Sequence changes in a nanobody directed at L-rhamnose mutarotase

The target is L-rhamnose mutarotase from a Gemmatimonadota bacterium.

Target sequence: MQQFGLTLELKDDPEIIAKYKEFHANPWLEPLQGAKDVGVVDMKIFLLGTRMFMYLTAVDDFVPERDFARYMEQNPKAREWDDLMRTFQQKVPEAKEDEWWATMELVFDMQLHI

Starting nanobody, numbered sequentially rather than by an antibody scheme: QVQLQESGGGLVQAGGSLRLSCTVSGRTEDIKMMGWFRQAAGKGREFVAAMLLIQDFTYHTDSVKGRFTISKDSAKNTMYLQMNSLKPEDTAVYYCAHSTRYGQFEDEDDFDNWGQGTQVTVSS

Predicted starting complex, target first:
């Protein structure tokens, strides 16, 4: 099982932040099923202020660039959901030119030491 | 094709009010977001307000919050910008725009189609 940490910001406006949370309290179901179909096992998104952290777990043969592209190609509702979420979001300064959610470096895994 | 036509611009004294209208004709069922932008003489086009058609979410740039209100009348296929407490710095050509996809509503490049613009002039 693979693990990924990603980060992104919300636009710094209370109404945007509130609406974003509202959408995630009652999300569209098609994007969730589409993510599972390409090998996503679990996804948790945490928010502090405007900064988000996504913890994503996936099957061992999951390849992020390939399989997120497959997810988007196979699921028109997933593409629409992603576009909608981006209206509330903004890149972190560290994001690469072609990144929306920026990939984070794993710097400590306790299981590797026990 | 979707056609956009602004109206309601004009000359108004500082502290006054205007209501801009954007009438949409053609295929409207695919519209995901609509917005108002403005361009003052010698400046780039800047974001004023936007509406996501899902759940009627609206957003206004900081300089107009509390003074301007974006709204719609679905029966008339018309979006409005109510502008109150107008200031000379609000003087600009105002444009409405729409997109058939969600995107960055502050980014003019994320809108598919534009009206011709209507002039708002706020005098002292």
């Amino acid at each position: 099982m693979q693990q990924f940490g990603l980060t992104l910001e919300l636009k710094d406006d209370p109404e945007i932040i509130a609406k974003y949370k509202e959408f995630h309290a009652n999300p569209w179901l098609e994007p969730l099923q589409g993510a599972k179909d390409v090998g996503v096992v679990d996804m948790k998104i945490f928010l502090l202020g405007t900064r988000m952290f996504m913890y994503l777990t996936a099957v061992d043969d999951f390849v992020p660039e390939r399989d997120f592209a497959r997810y988007m190609e196979q699921n028109p509702k997933a593409r629409e959901w992603d576009d909608l979420m981006r209206t509330f979001q903004q890149k972190v300064p560290e994001a690469k030119e072609d990144e929306w959610w920026a990939t984070m470096e794993l710097v400590f895994d306790m299981q590797l030491h026990i | 094709q979707v056609q956009l036509q602004e109206s309601g611009g004009g000359l108004v004294q500082a502290g006054g009010s205007l209501r801009l209208s954007c009438t949409v004709s053609g295929r409207t069922e695919d519209i995901k977001m609509m917005g108002w932008f403005r361009q003052a003489a010698g400046k780039g086009r800047e974001f004023v307000a936007a509406m996501l058609l899902i759940q009627d979410f609206t957003y206004h740039t900081d300089s107009v919050k509390g003074r301007f209100t974006i709204s719609k009348d679905s029966a008339k296929n018309t979006m409005y910008l109510q502008m109150n407490s107008l200031k000379p710095e609000d003087t600009a050509v105002y444009y409405c725009a729409h997109s058939t996809r969600y995107g960055q509503f502050e980014d003019e490049d994320d809108f598919d189609n534009w009206g011709q613009g209507t002039q708002v002039t706020v005098s002292s």

All structures and effects on binding described here are computed predictions, not measurements.

Trial 1. Glutamate in place of Asp110, in the binder's CDR3, is predicted to improve affinity over the starting design. Neither side chain keeps a steady contact with the target, so the contacts do not explain the gain. The variant becomes the baseline, the best design so far.

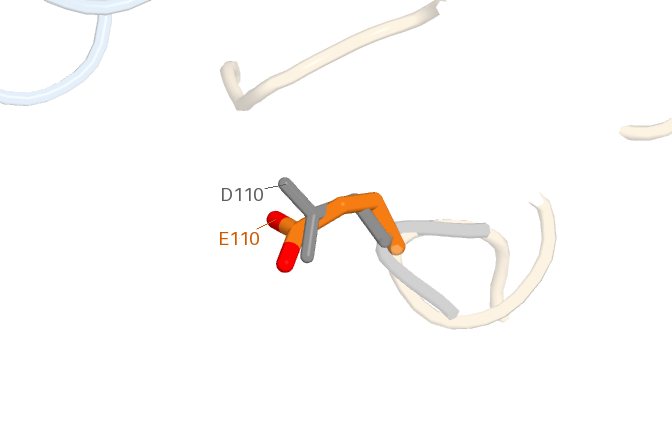
Glutamate (orange) in place of Asp110 (gray), with no target residue (blue in close-ups) near enough to draw. The close-ups each come from a single predicted structure, whose polar contacts are dashed; a bond that most other predictions lack is treated as absent in the text.

Trial 2. With aspartate in place of Glu106 in CDR3, the binder is expected to hold the target more loosely. Glutamate rests against target Lys11 and forms a salt bridge with it, whereas aspartate only grazes it, probably because it is one methylene shorter. The baseline stands.

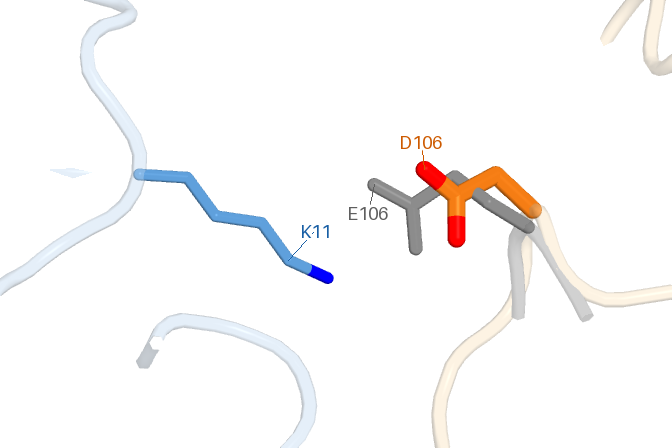
Aspartate in place of Glu106, with target Lys11.

Trial 3. Valine in place of Gly103 in CDR3 should, by prediction, tighten binding. Glycine brushes target Asp83 and Thr87, and valine only Thr87. Binder Arg101 is no longer near the like-charged target Arg79, but its salt bridge to target Asp83 disappears, as does that between binder Glu106 and target Lys11. These contacts offer no clear explanation, although valine may stiffen the loop. The change is kept.

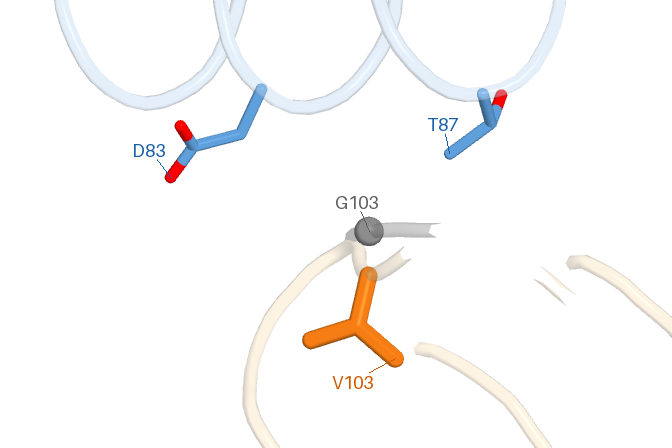
Valine in place of Gly103, with target Asp83 and Thr87.

Trial 4. Phenylalanine in place of Tyr102 and tyrosine in place of Val103, both in CDR3, are predicted to give far weaker binding than the baseline. Both positions keep their contacts. Binder Glu106 regains its salt bridge, while binder Ile54 loses target Phe23. The missing hydroxyl or the added bulk could be responsible, and neither change is retained.

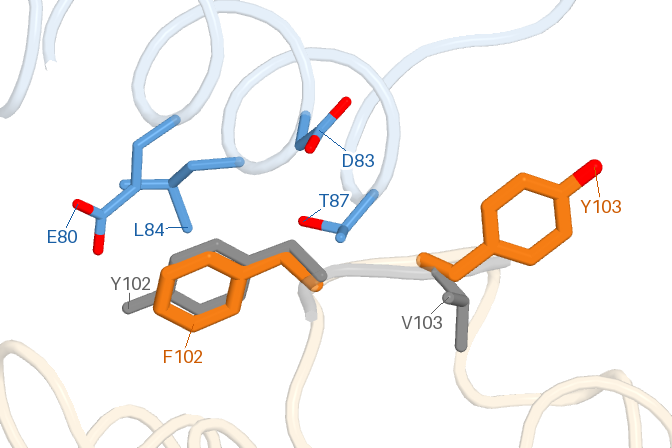
Phenylalanine in place of Tyr102 and tyrosine in place of Val103, with target Glu80, Asp83, Leu84 and Thr87.

Trial 5. If the binder acquires glutamate in place of Asp112 in CDR3, the modelled complex is about as stable as before. Neither residue steadily engages the target, and aspartate stays.

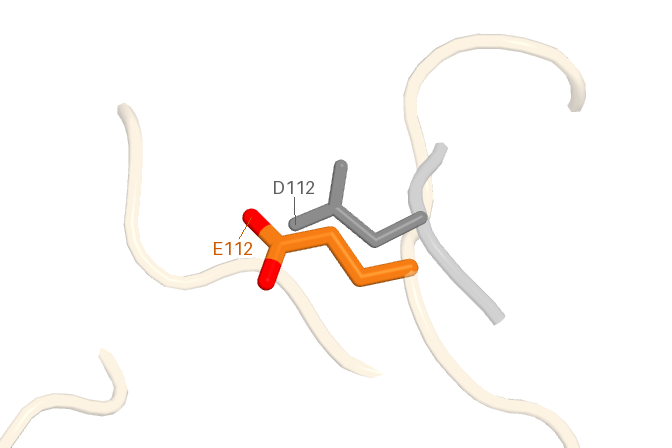
Glutamate in place of Asp112, with no target residue near enough to draw.

Trial 6. With phenylalanine in place of Thr58 in CDR2, predicted affinity is roughly level with the baseline. The ring, like threonine, only skims target Glu15, and is not adopted.

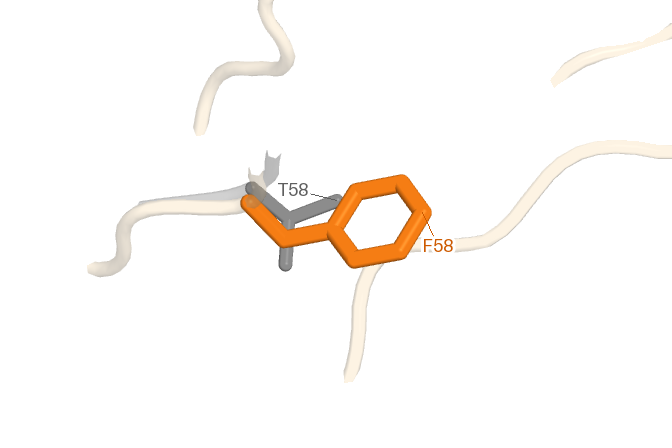
Phenylalanine in place of Thr58, with no target residue near enough to draw.

Trial 7. Leucine in place of Ile54 in CDR2 brings no clear departure from the baseline in computed affinity. Isoleucine's packing against target Phe23, Trp28 and Leu84 is lost, and binder Gln55 trades its hydrogen bond to target Lys19 for contact with Leu84. The hydrophobic contacts of position 54 thus appear dispensable or replaceable. The baseline is unchanged.

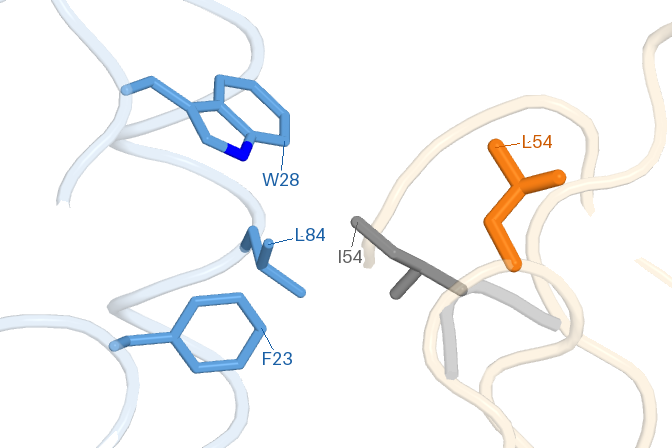
Leucine in place of Ile54, with target Phe23, Trp28 and Leu84.

Trial 8. With arginine in place of Tyr59 in CDR2, the binder is predicted to bind more loosely. Tyrosine lies against target Asp13 and Ile16. Arginine keeps only Ile16 and brings a positive charge near target Lys11, which plausibly repels it. Elsewhere, binder Leu52 gains target Leu84 and binder Ile54 loses target Phe23. Tyrosine stays.

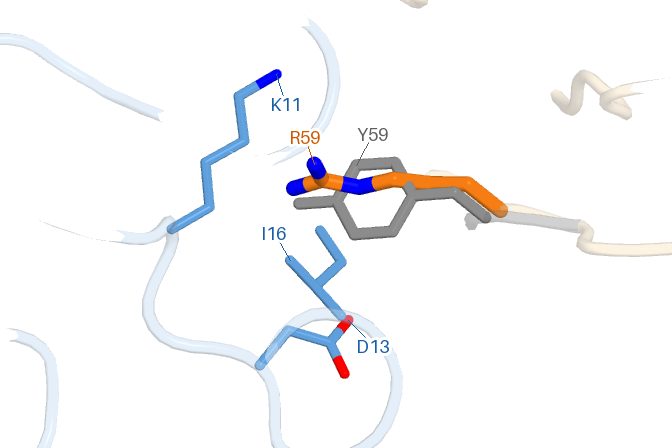
Arginine in place of Tyr59, with target Lys11, Asp13 and Ile16.

Trial 9. The variant with isoleucine in place of both Leu52 (CDR2) and Tyr102 is expected to bind far less tightly than the baseline. Position 52 shifts from target Phe88 to Leu84, and position 102 loses target Glu80. Binder Ile54, Gln55 and Phe57 also lose interactions with target Phe23, Lys19 and Glu15, respectively, suggesting a wider disturbance of CDR2. Both changes are dropped.

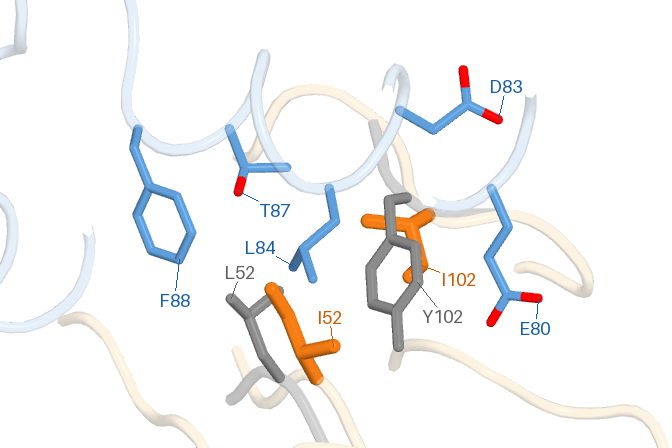
Isoleucine in place of Leu52 and Tyr102, with target Glu80, Asp83, Leu84, Thr87 and Phe88.

Trial 10. Glycine in place of Ile54 and tryptophan in place of Phe105 (CDR3) give stronger predicted binding. Glycine gives up isoleucine's contacts, while the larger indole keeps target Thr87 and also reaches Ile16. Binder Gln55 now hydrogen-bonds to target Lys19 through its backbone and meets Leu84, and binder Arg101 recovers its salt bridge to target Asp83. Added nonpolar contact and backbone freedom may both help, but their contributions are not separated. Both changes enter the baseline.

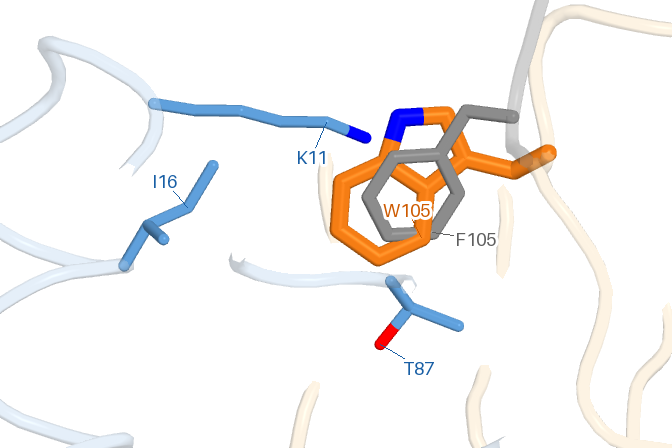
Tryptophan in place of Phe105, with target Lys11, Ile16 and Thr87.

Trial 11. If the binder acquires serine in place of Gln55 (CDR2) and asparagine in place of Arg101 (CDR3), the modelled complex is less stable. Serine loses the hydrogen bond to target Lys19 and the contact with Leu84, and scarcely reaches Phe23. Neutral asparagine cannot form the salt bridge to target Asp83. Binder Asp56 gains one to Lys19, but sits near the like-charged target Glu22. The baseline stands.

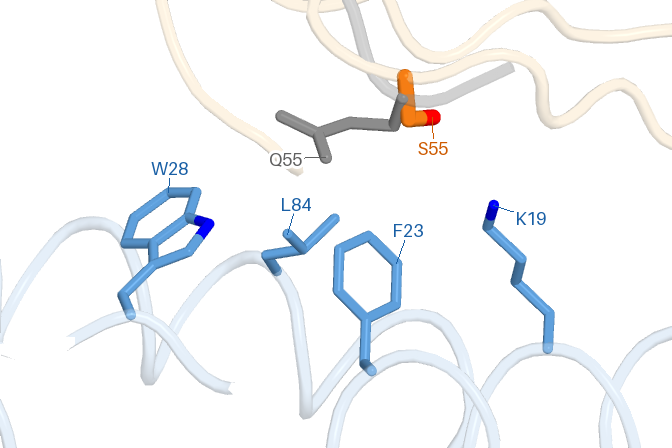
Serine in place of Gln55, with target Lys19, Phe23, Trp28 and Leu84.

Trial 12. With leucine in place of Lys32 in CDR1, predicted affinity is near parity with the baseline. A salt bridge to target Glu80 gives way to packing against the same residue, so the charge seems inessential. Lysine remains.

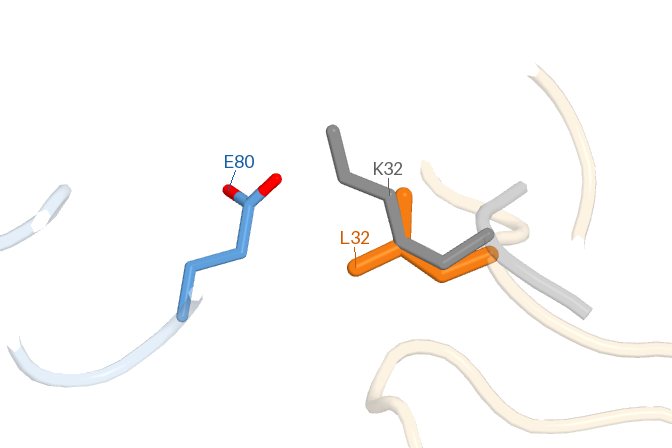
Leucine in place of Lys32, with target Glu80.

Trial 13. Valine in place of Tyr59 and arginine in place of Tyr102 bring a steep decline in computed affinity. Valine, apparently too short, loses target Asp13 and Ile16, and arginine loses target Glu80. Binder Phe57 also leaves target Glu15, and binder Arg101 loses its salt bridge. Neither change is kept.

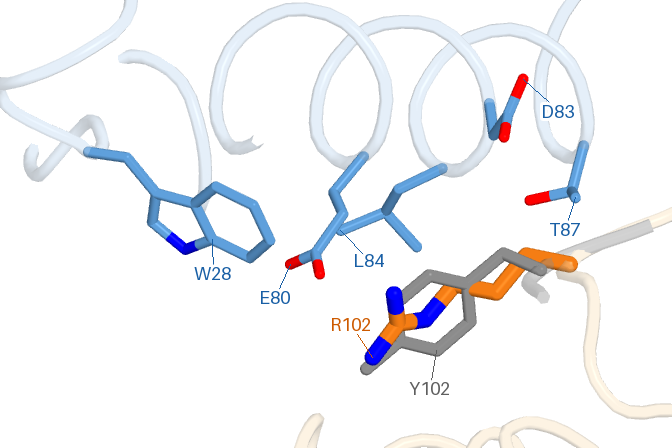
Arginine in place of Tyr102, with target Trp28, Glu80, Asp83, Leu84 and Thr87.

Trial 14. With isoleucine in place of Leu52 and leucine in place of Trp105, the binder is expected to hold the target more loosely. Isoleucine keeps target Phe88 and adds Leu84, but leucine makes only glancing contact with target Ile16 and Thr87, and binder Glu106 loses its salt bridge. Removal of the broad indole is a plausible cause, though not tested alone. Both changes are discarded.

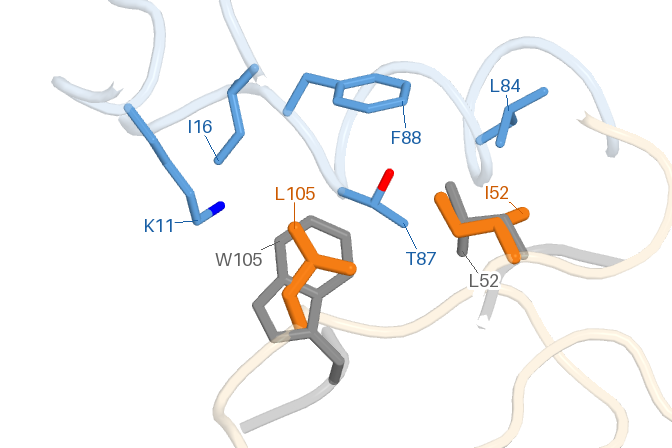
Isoleucine in place of Leu52 and leucine in place of Trp105, with target Lys11, Ile16, Leu84, Thr87 and Phe88.

Trial 15. The variant with glutamate in place of Asp56 in CDR2 is predicted to bind about as well as the baseline. Either acid makes only marginal contact with target Lys19, and aspartate is retained.

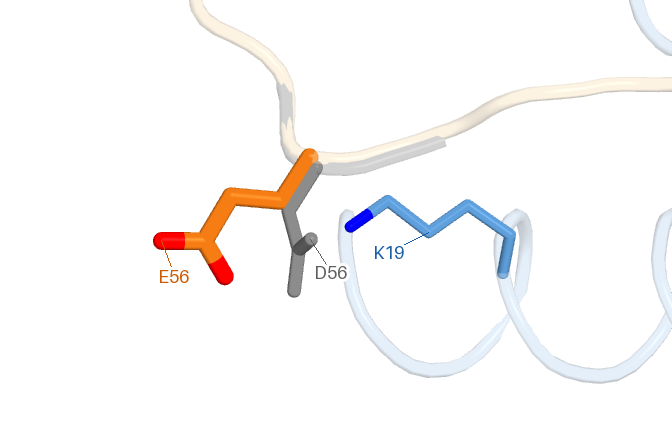
Glutamate in place of Asp56, with target Lys19.

Trial 16. Tryptophan in place of Phe57 in CDR2 gives modelled binding on par with the baseline. It keeps target Ile16, Lys19 and Phe88 but loses Glu15. Binder Tyr59 gains a hydrogen bond to target Asp13 and binder Lys65 a salt bridge to Glu15, while binder Gln55 loses its backbone hydrogen bond. These shifts may cancel, and phenylalanine stays.

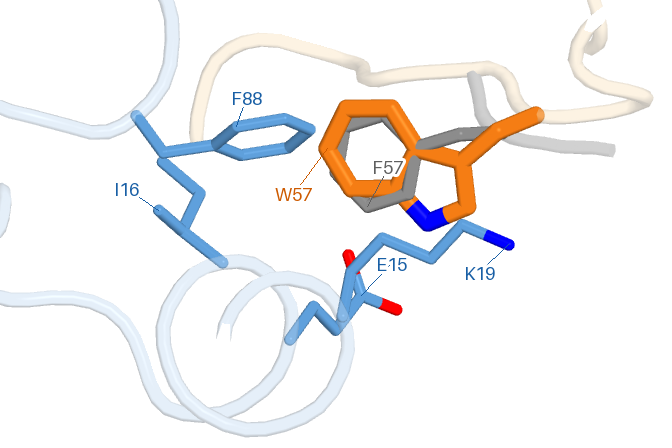
Tryptophan in place of Phe57, with target Glu15, Ile16, Lys19 and Phe88.

Trial 17. If the binder acquires only arginine in place of Tyr102, the complex is predicted to be far less stable. Arginine still touches target Asp83 and Leu84 but loses Glu80, and forms no salt bridge with either acid. Despite its negative charge, this helix face seems to prefer tyrosine's flat ring to a flexible cation. The change is dropped.

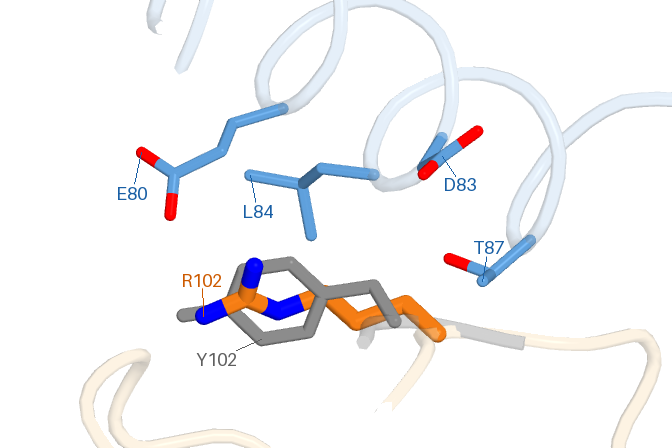
Arginine in place of Tyr102, with target Glu80, Asp83, Leu84 and Thr87.

Trial 18. With isoleucine in place of Tyr102 and tyrosine in place of Glu108 (CDR3), the binder shows a large loss in predicted affinity. Isoleucine keeps only target Leu84, binder Leu52 leaves target Phe88, and binder Arg101 loses its salt bridge. Position 108 has no lasting contact in either form, making position 102 the likelier cause. The baseline stands.

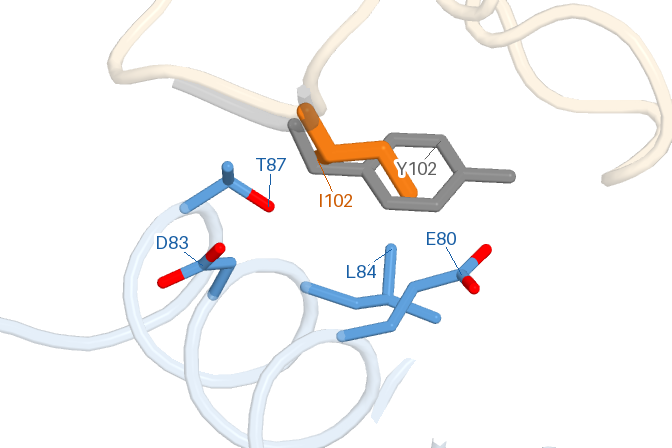
Isoleucine in place of Tyr102, with target Glu80, Asp83, Leu84 and Thr87.

Trial 19. Lysine in place of Arg101 and serine in place of Tyr102 bring a decline in computed affinity. Lysine avoids target Arg79 but forfeits the salt bridge to Asp83, and serine loses target Glu80. The contacts do not explain why this costs less than the other trials replacing Tyr102. Neither change is kept.

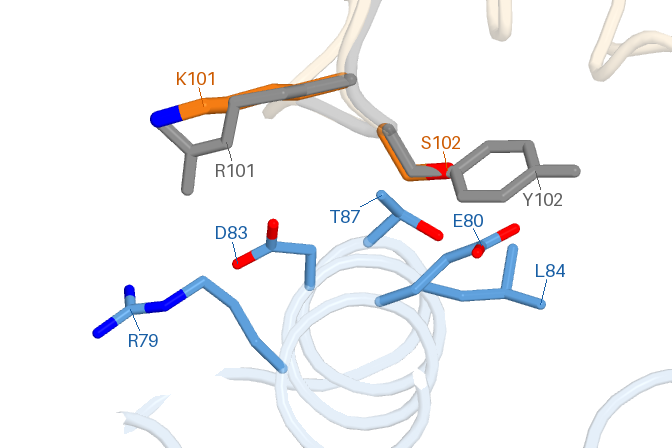
Lysine in place of Arg101 and serine in place of Tyr102, with target Arg79, Glu80, Asp83, Leu84 and Thr87.

The best design is that of trial 10, which carries Gly54, Val103, Trp105 and Glu110. It is predicted to bind far better than the starting nanobody, and its interface is modelled with confidence.

Final sequence: QVQLQESGGGLVQAGGSLRLSCTVSGRTEDIKMMGWFRQAAGKGREFVAAMLLGQDFTYHTDSVKGRFTISKDSAKNTMYLQMNSLKPEDTAVYYCAHSTRYVQWEDEDEFDNWGQGTQVTVSS

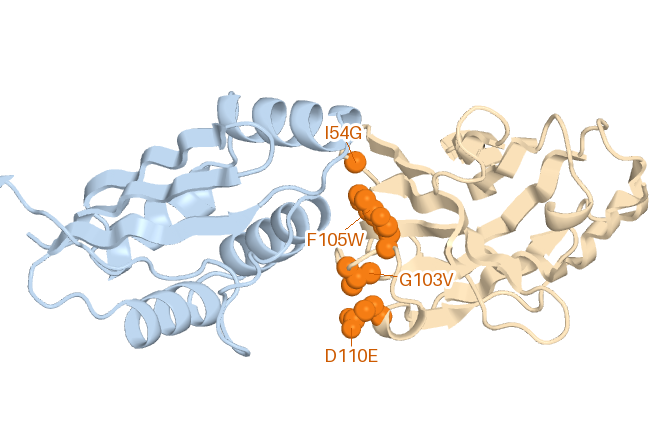
The final complex, with the target pale blue, the binder pale orange and side chains that differ from the start as orange spheres.

Against this target, the predictions favor aromatic side chains laid against the helices. The clearest case is binder Tyr102, on target Glu80, Asp83 and Leu84: every variant lacking it fares worse, although only arginine is tested alone. Also favored are binder Tyr59 on target Asp13 and Ile16 and, judging from paired changes, binder Trp105 on target Ile16 and Thr87. Binder position 57 accepts phenylalanine or tryptophan and, with Leu52, covers target Phe88.

Around these rings, the predictions favor polar side chains long enough to reach their partners: binder Glu106 for target Lys11 and, less certainly, binder Arg101 for target Asp83 and binder Gln55 for target Phe23 and Leu84. Binder Gln104 and framework Lys65 add polar contacts whose importance is untested. Valine is preferred to glycine at binder position 103, while positions 32, 54, 56, 58 and 112 tolerate the changes tried. The changes to avoid are shortening Glu106, bringing positive charge near target Lys11 from binder position 59, and trading Tyr102 for arginine merely because the facing surface is acidic.